# A helical minibinder for a glyoxalase-related protein

The surface our binder covers is a set of strands and neighbouring loops, where exposed hydrophobic side chains lie among serines and aspartates. It belongs to a glyoxalase-related protein domain-containing protein from Falsihalocynthiibacter, and the sequence here may be just one domain. Every structure and every effect of a mutation is computed, not measured.

The target sequence is: MRAPRFSRDLNEKDREMSPEFPYLADLKKQAKAMRTTREISHSRALEEIAKRYGYRDWNTLVASAGPQPPVQVGQRVSGLYLQVPFSGKVLSLKSENAGLFRVNIEFDALIDVVIFDSFSNWKNRANKIINTNGVSVDRTTNGHPHMVVSL

We start from this 68-residue binder, which meets it with two helices: SELEEDYKKMKQFIKDFEKTFKEFMKERKESGNGDPDMDAFYTEAFNERKEKYEKKLKKMEEELKKLQ

Co-folded model of the target and the binder:
């Protein structure tokens, strides 16, 4: 017996989010851009985008979408990194697994992630895998998330 | 000197550290998704780190006095 058994549902598998398929936030941006050249409602633009990607309607596209990232590339964010507050901008975003997203954040200013009297470690970026709540999967030995992004 | 520049950098960092924490906590309240227990934890952690950074700054200041 093959384990795990792979079963292909043609309709569902063909509609799953993949590296080639934009996130819903990106699709909404495409709909907004479409409206700059067409006199249509936002909901009509979303329906046109859904059809472009092979879905009957927008609700069907959304229903087949996997978990969405909690942030977007270019978004300004604040949070904690190694318990140090930061503010910055999302530089890049990549889906790792269902509901897990690798983010690279550029801080507005250097932060010292070390609290020892005689040593500093200044950081201007962080790269972490976060869930849909903006909380990193990595934790310190004391149970603190390495990163928390305020949503 | 390098120590003087490190001192200024740490001093500015502590000011930014406090401001950024306030912004983080404000955004949590405005999102409506704040968790009182986690927010209390974050505040405690912030206060502990602030104390330690201020001790680090004081140590740098004392080292600068030795160089004068």
């Amino acid at each position: 017996m093959r384990a795990p058994r792979f079963s292909r549902d043609l309709n569902e598998k063909d509609r799953e989010m993949s590296p080639e398929f934009p996130y819903l936030a990106d699709l909404k941006k495409q709909a907004k851009a479409m409206r700059t050249t067409r006199e249509i409602s936002h909901s009509r633009a979303l329906e046109e985008i859904a059809k472009r990607y092979g879905y009957r309607d927008w609700n069907t596209l959304v229903a087949s979408a996997g978990p969405q990232p909690p942030v977007q590339v270019g978004q300004r964010v604040s949070g904690l990194y190694l318990q140090v507050p930061f503010s910055g901008k999302v530089l890049s975003l990549k889906s790792e697994n269902a509901g897990l997203f690798r983010v690279n954040i550029e801080f507005d200013a250097l932060i010292d992630v070390v609290i020892f009297d005689s040593f500093s470690n200044w950081k201007n970026r962080a790269n972490k895998i976060i869930n849909t709540n903006g909380v990193s999967v990595d934790r310190t030995t004391n149970g603190h998330p390495h990163m928390v992004v305020s949503l | 000197s390098e120590l003087e520049e490190d001192y200024k950098k740490m001093k500015q960092f502590i000011k930014d550290f406090e401001k950024t924490f306030k912004e983080f906590m404000k955004e949590r309240k405005e999102s409506g998704n704040g968790d009182p227990d986690m927010d209390a934890f974050y505040t405690e952690a912030f206060n502990e780190r602030k104390e330690k950074y201020e001790k680090k700054l004081k140590k740098m200041e004392e080292e600068l006095k030795k160089l004068q």

Each variant is built on the best design so far and compared with it. Mutated residues are always the binder's, and the residues they touch are the target's.

Variant 1. We begin with Glu5Arg + Lys9Leu + Glu27Ala + Lys59Arg. In the first helix, Glu5 has no steady partner, Lys9 rests on Trp122 and Glu27 hydrogen-bonds to Ser78; in the second, Lys59 touches Asp117. Of the two designs, the variant is by far the better predicted binder, and we carry all four mutations forward. Leu9 reaches both Leu110 and Trp122, and Arg59 adds a hydrogen bond to the Asp117 backbone. Ala27 only grazes Ser150, and Arg5 remains unengaged. Extra hydrophobic cover and the new bond are plausible contributors, though we cannot separate them.

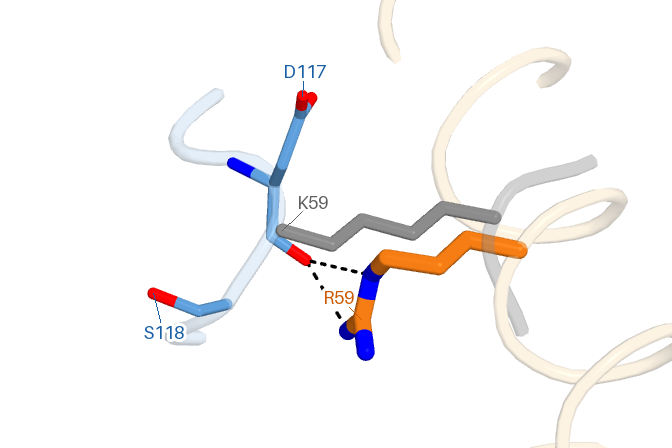
Lys59Arg beside target Asp117 and Ser118, with the old side chain gray, the new one orange and target residues blue. Each close-up shows one of several predicted models, with close polar atoms joined by dashes; the text counts only contacts that most of the models share.

Variant 2. Next comes Phe17Leu + Arg49Lys. Phe17 lies on Val84 and Pro85, while Arg49 hydrogen-bonds to the Leu82 backbone and touches Gln83 and Ile115. Once these mutations are made, the predicted interaction is severely undermined, with no reliable pose to inspect. Both side chains shrink, so lost packing or lost hydrogen-bonding reach could be responsible.

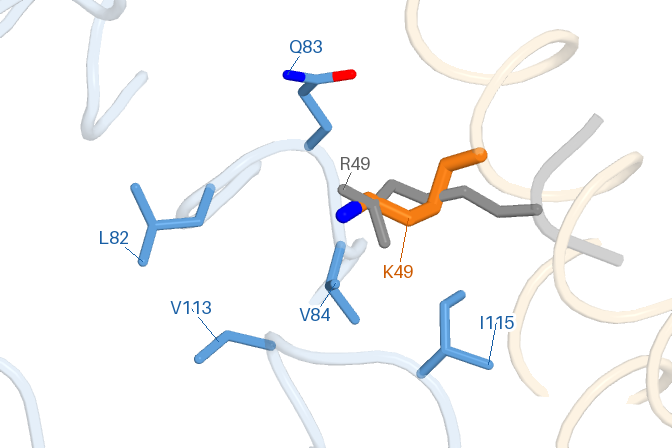
Arg49Lys with target Leu82, Gln83, Val84 and Ile115.

Variant 3. Now take Phe13Leu + Ala27Val. Phe13 sits among Val84, Ile111, Asp112 and Trp122, and Ala27 brushes Ser150. The calculation suggests much poorer binding, and cannot place the binder with confidence. Branched leucine may fit that site badly, or valine, a poorer helix former than alanine, may be the trouble.

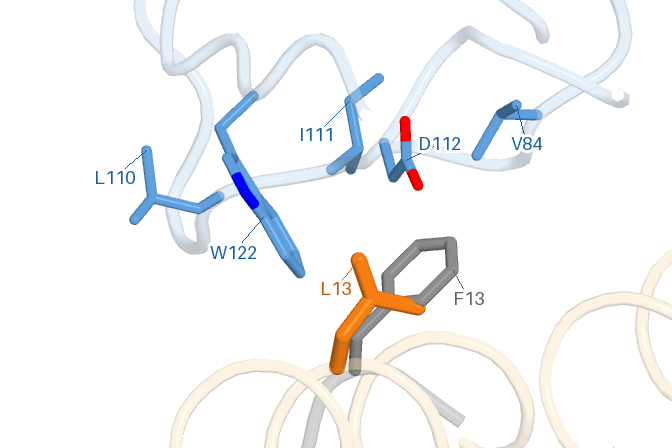
Phe13Leu among target Val84, Ile111, Asp112 and Trp122.

Variant 4. Tyr42Lys replaces a second-helix ring that lies against Leu80. We flag it as probably far looser than the best design so far. No dependable pose emerges, but a charged amine is presumably a poor neighbour for this hydrophobic strand residue.

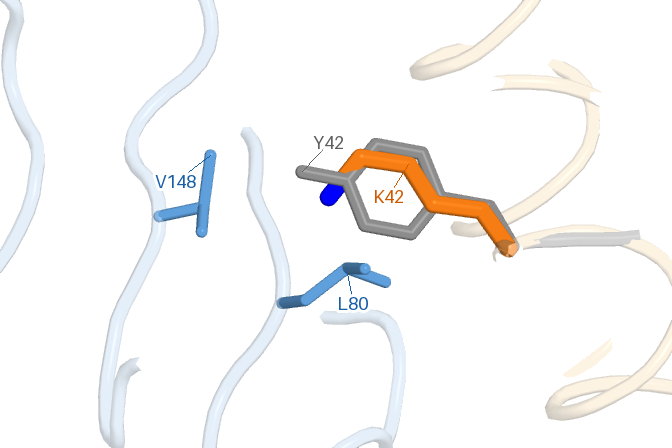
Tyr42Lys near target Leu80 and Val148, with the variant laid onto the earlier design's pose.

Variant 5. Phe24Tyr adds a hydroxyl to the ring covering Gly79, Leu80, Val148 and Ser150. Of the two, the best design so far is the better predicted binder. Tyr24 keeps the other contacts but loses Val148, perhaps because the hydroxyl finds no partner and nudges the ring aside.

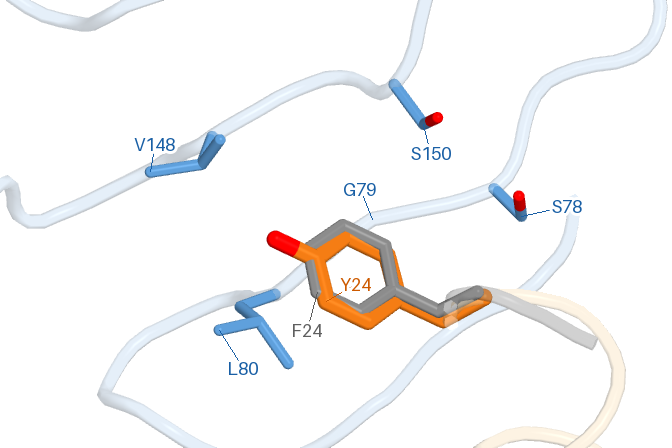
Phe24Tyr against target Gly79, Leu80, Val148 and Ser150.

Variant 6. In Thr20Val + Phe24Asp, we change that same ring along with a threonine touching Pro85 and Phe86. With both in place, the modelled interaction is greatly weakened and the pose is uncertain. Putting a short, charged side chain over Leu80 and Val148 is the likelier cause, although valine is not tested alone.

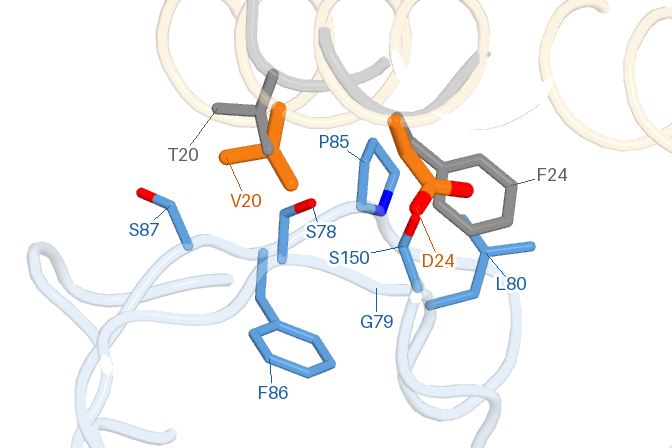
Thr20Val + Phe24Asp near target Leu80, Pro85 and Phe86, with the variant laid onto the earlier design's pose.

Variant 7. Phe17Trp enlarges the ring resting on Val84 and Pro85. The prediction points to much poorer binding, without a trustworthy pose. With these particular neighbours around it, the larger indole may lack room.

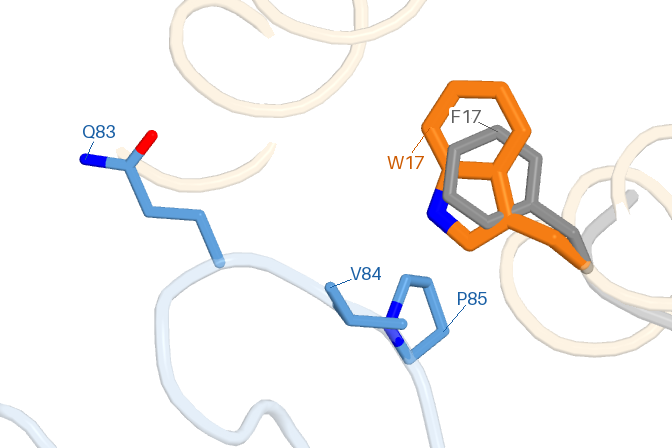
Phe17Trp beside target Gln83, Val84 and Pro85.

Variant 8. Phe13His + Phe21Met + Tyr42Phe + Tyr53Glu alters four aromatics. Phe13 occupies its site beside Ile111 and Trp122, Phe21 touches Pro85, Tyr42 touches Leu80, and Tyr53 meets Ile115 and hydrogen-bonds to the Asp112 backbone. This one is expected to be far looser, and its placement is unresolved. Glutamate could repel Asp112, and histidine could be too polar for its site, but we cannot single out either.

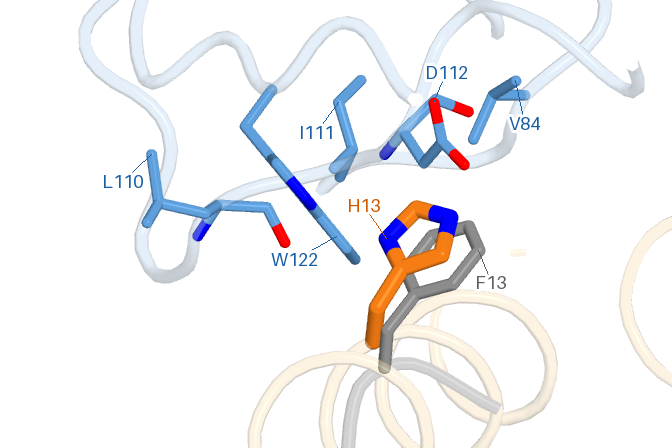
Phe13His near target Val84, Ile111 and Trp122, with the variant laid onto the earlier design's pose.

Variant 9. Arg49Leu + Lys56Tyr changes two basic residues. Arg49 bonds to the Leu82 backbone. Lys56 forms a salt bridge with Asp112 and hydrogen-bonds to Ser120 and the backbones of Val114, Phe116 and Phe119. Of the two designs, the best so far is predicted to bind much better. The variant has no convincing pose, plausibly because neither replacement can rebuild those polar links.

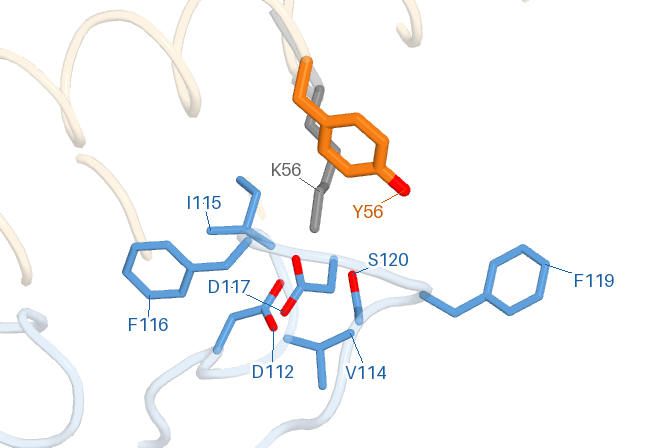
Lys56Tyr in the target loop containing Asp112, Val114, Phe116, Phe119 and Ser120.

Variant 10. Phe13Met puts a flexible chain in place of the ring touching Val84, Ile111, Asp112 and Trp122. Once it is made, the predicted interaction is strengthened, and this becomes the best design so far. Met13 keeps only Ile111 and Asp112, but elsewhere the binder's Asp6 gains a hydrogen bond to Trp122, its Phe21 reaches Leu80 and its Phe24 reaches Ser78. A slim, unbranched side chain may let the whole helix settle more comfortably.

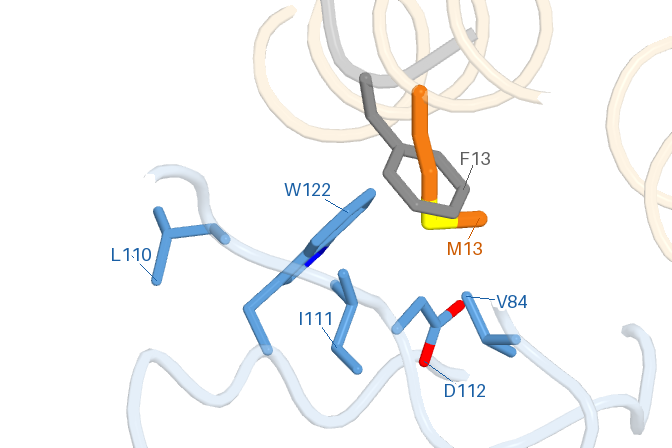
Phe13Met among target Val84, Ile111, Asp112 and Trp122.

Variant 11. Consider Phe17Val + Arg28Ser. Phe17 now touches Pro85, and Arg28 has a backbone hydrogen bond with Ser150. The calculation suggests far poorer binding and gives no firm pose. Valine may be too short to cover the proline, though the loss of arginine could also matter.

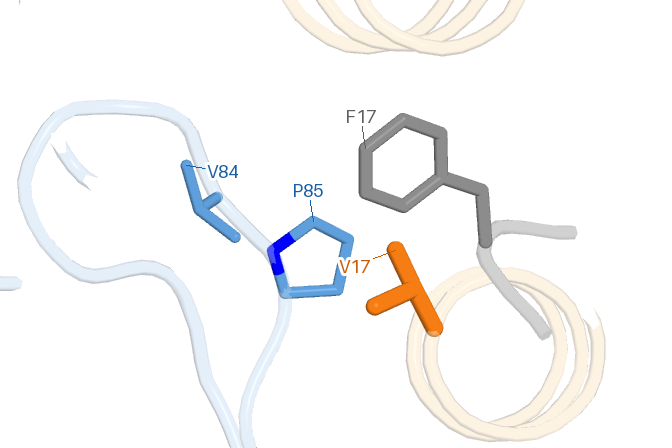
Phe17Val beside target Val84 and Pro85.

Variant 12. Met10Glu changes a first-helix residue lying against Asp112 and Trp122. We mark it as probably much looser, with no credible pose. The likely cost is twofold: less hydrophobic contact with the tryptophan, and a negative charge beside the aspartate.

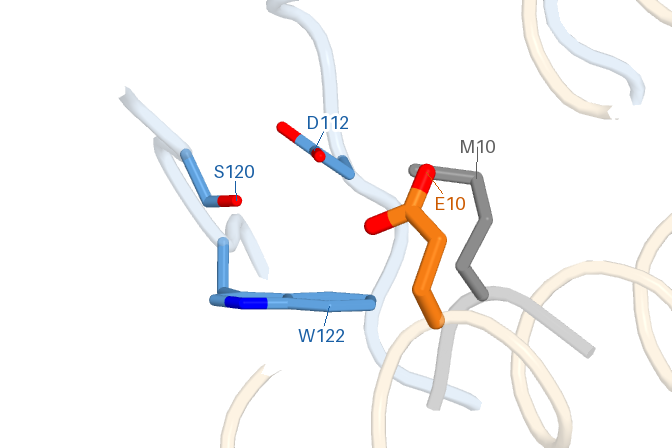
Met10Glu near target Asp112, Ser120 and Trp122.

Variant 13. For Phe21Lys + Ala45Leu, the old phenylalanine touches Leu80 and Pro85, and the alanine touches Gln83. Neither design is the better predicted binder, so we keep the one we have. Lys21 has no steady contact, while Leu45 stays on Gln83. The binder's Phe46 picks up Leu80 and its Arg59 bonds to the Asp117 backbone, as contacts with Val84 and Val148 fade. These gains and losses may simply cancel.

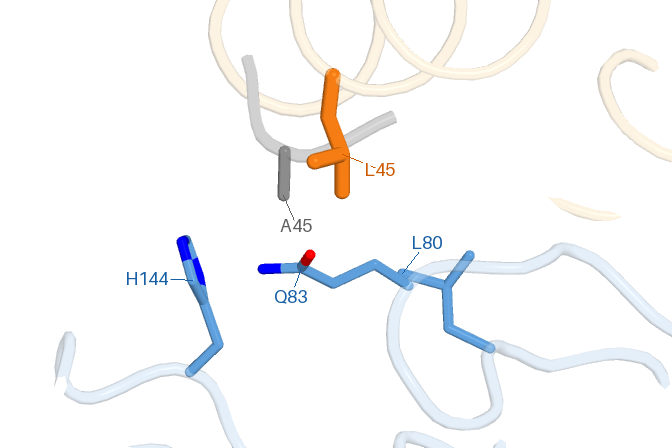
Ala45Leu near target Leu80, Gln83 and His144.

Variant 14. Next is Arg5Lys + Met13Val + Phe41Asn + Tyr42Leu. Arg5 skims Trp122, Met13 touches Ile111 and Asp112, Phe41 rests on His144, and Tyr42 covers Leu80 and Val148. With these mutations, the modelled interaction is badly undermined. Val13 moves to Trp122, Lys5 and Asn41 have no steady partners, and Leu42 hardly reaches Leu80. The binder also loses its Asp6 bond to Trp122, though it gains contacts at Ala109 and Pro85. Shrinking several side chains together probably leaves the interface underfilled.

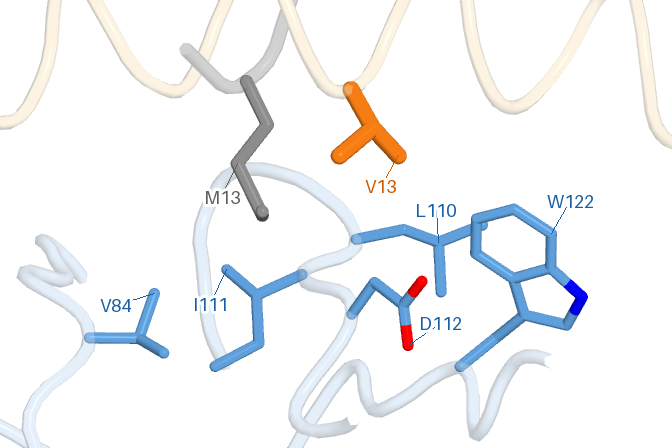
Met13Val among target Leu110, Ile111, Asp112 and Trp122.

Variant 15. Lys56Ser shortens the residue that pairs with Asp112 and bonds to the surrounding loop backbone. The prediction indicates much poorer binding, and no pose can be trusted. Since this mutation stands alone, it is good evidence that the loop needs lysine's reach and positive charge.

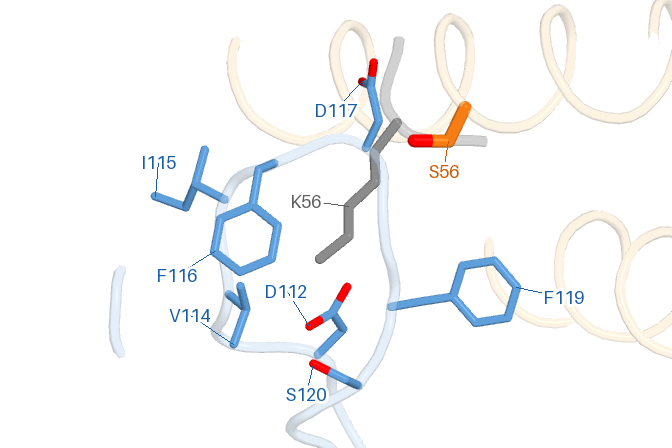
Lys56Ser with target Asp112, Val114, Phe116 and Phe119.

Variant 16. Now we try Leu9Ile + Phe21Arg + Glu48Ile + Arg49Lys. Leu9 touches Leu110 and Trp122, Phe21 touches Leu80 and Pro85, Glu48 has no steady partner, and Arg49 hydrogen-bonds to Gln83 and the Leu82 backbone. We expect this to be far looser, and the pose is unsettled. Every variant replacing Arg49 has fared badly, which hints that its guanidinium matters, but each carries other mutations.

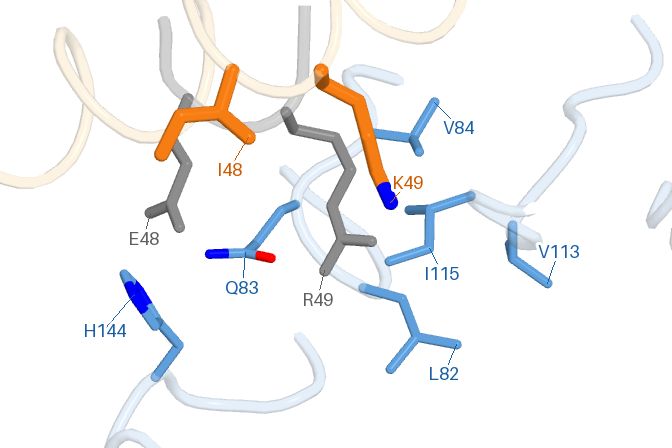
Glu48Ile + Arg49Lys near target Leu82, Gln83, Val84 and Ile115.

Variant 17. Phe17Trp + Tyr42Leu changes the ring on Pro85 and the ring on Leu80 and Val148. Of the two designs, the variant is the better predicted binder, and we carry it forward. The pose shifts: Trp17 hydrogen-bonds to the Pro85 backbone and packs against Pro85 and Ile111, while Leu42 sits on Gly79 and Leu80. The binder gains contacts at Phe86 and Asp108, but its Asp6 and Leu9 let go of Trp122. Each mutation has appeared in a much weaker prediction, so context matters. Perhaps the smaller Leu42, with Met13 now present, allows a shift that accommodates the indole.

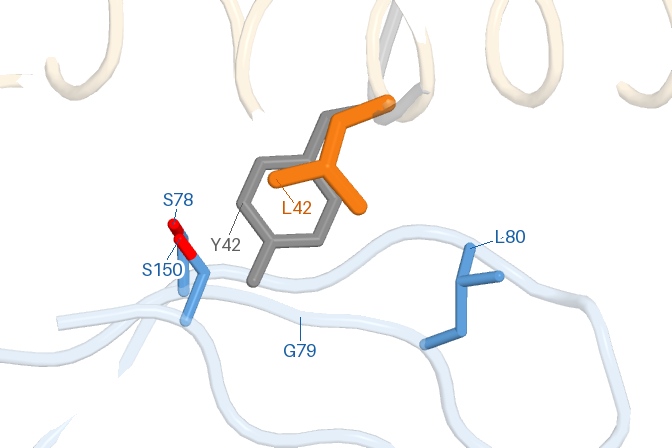
Tyr42Leu near target Gly79 and Leu80, with the old binder laid onto the new pose.

Variant 18. Asp39Asn + Ala45Pro alters the second helix, where Asp39 grazes Ser150 and Ala45 rests on Leu80. Once these are made, the predicted interaction is sharply weakened, leaving no reliable pose. Proline is the natural suspect, because it breaks a helix's backbone hydrogen bonding, although it is not tested alone.

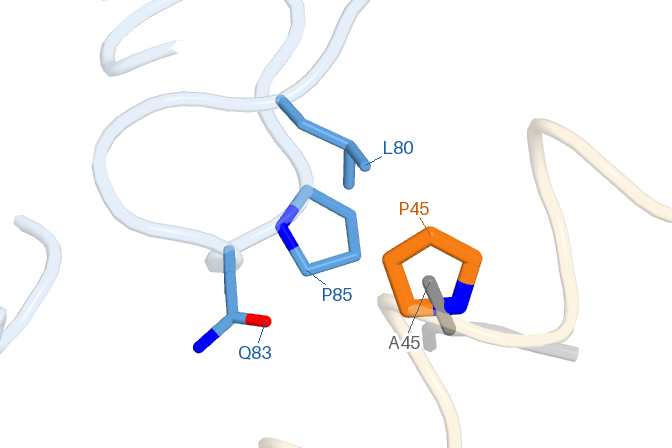
Ala45Pro near target Leu80, Gln83 and Pro85, with the variant laid onto the earlier design's pose.

The overall best is therefore variant 17, carrying Glu5Arg + Lys9Leu + Phe13Met + Phe17Trp + Glu27Ala + Tyr42Leu + Lys59Arg. It is predicted to bind far better than the starting design, with a confidently modelled interface.

Its sequence is: SELERDYKLMKQMIKDWEKTFKEFMKARKESGNGDPDMDAFLTEAFNERKEKYEKKLKRMEEELKKLQ

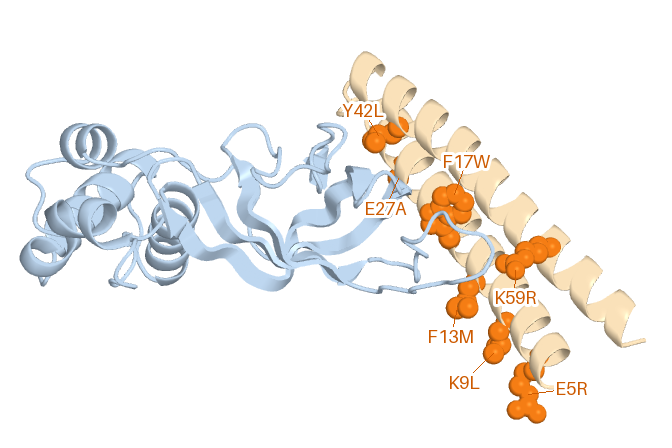
The final complex, with the target pale blue, the binder pale orange and side chains that differ from the start as orange spheres.

So what does this target want? The predictions favor a lysine at binder position 56, reaching into the target's Asp112 loop, with the binder's Tyr53 bonding to that loop's backbone. They favor flexible hydrophobic side chains, here methionines, at 10 and 13 beside the target's Trp122 and Leu110. Over the target's Pro85 they favor an aromatic at 17, with tryptophan preferred only in the company of Met13 and Leu42.

Across the target's strands, they favor phenylalanine over tyrosine at binder position 24, and an uncharged side chain at 42 to cover Leu80. Arg49 looks worth keeping, on less direct evidence, while Phe21 seems more negotiable. They disfavor shortening Lys56, placing charge at 10 or 42 and, less certainly, aspartate at 24 or proline at 45. Throughout, they reward side chains that fit together, so judge each mutation alongside its neighbours.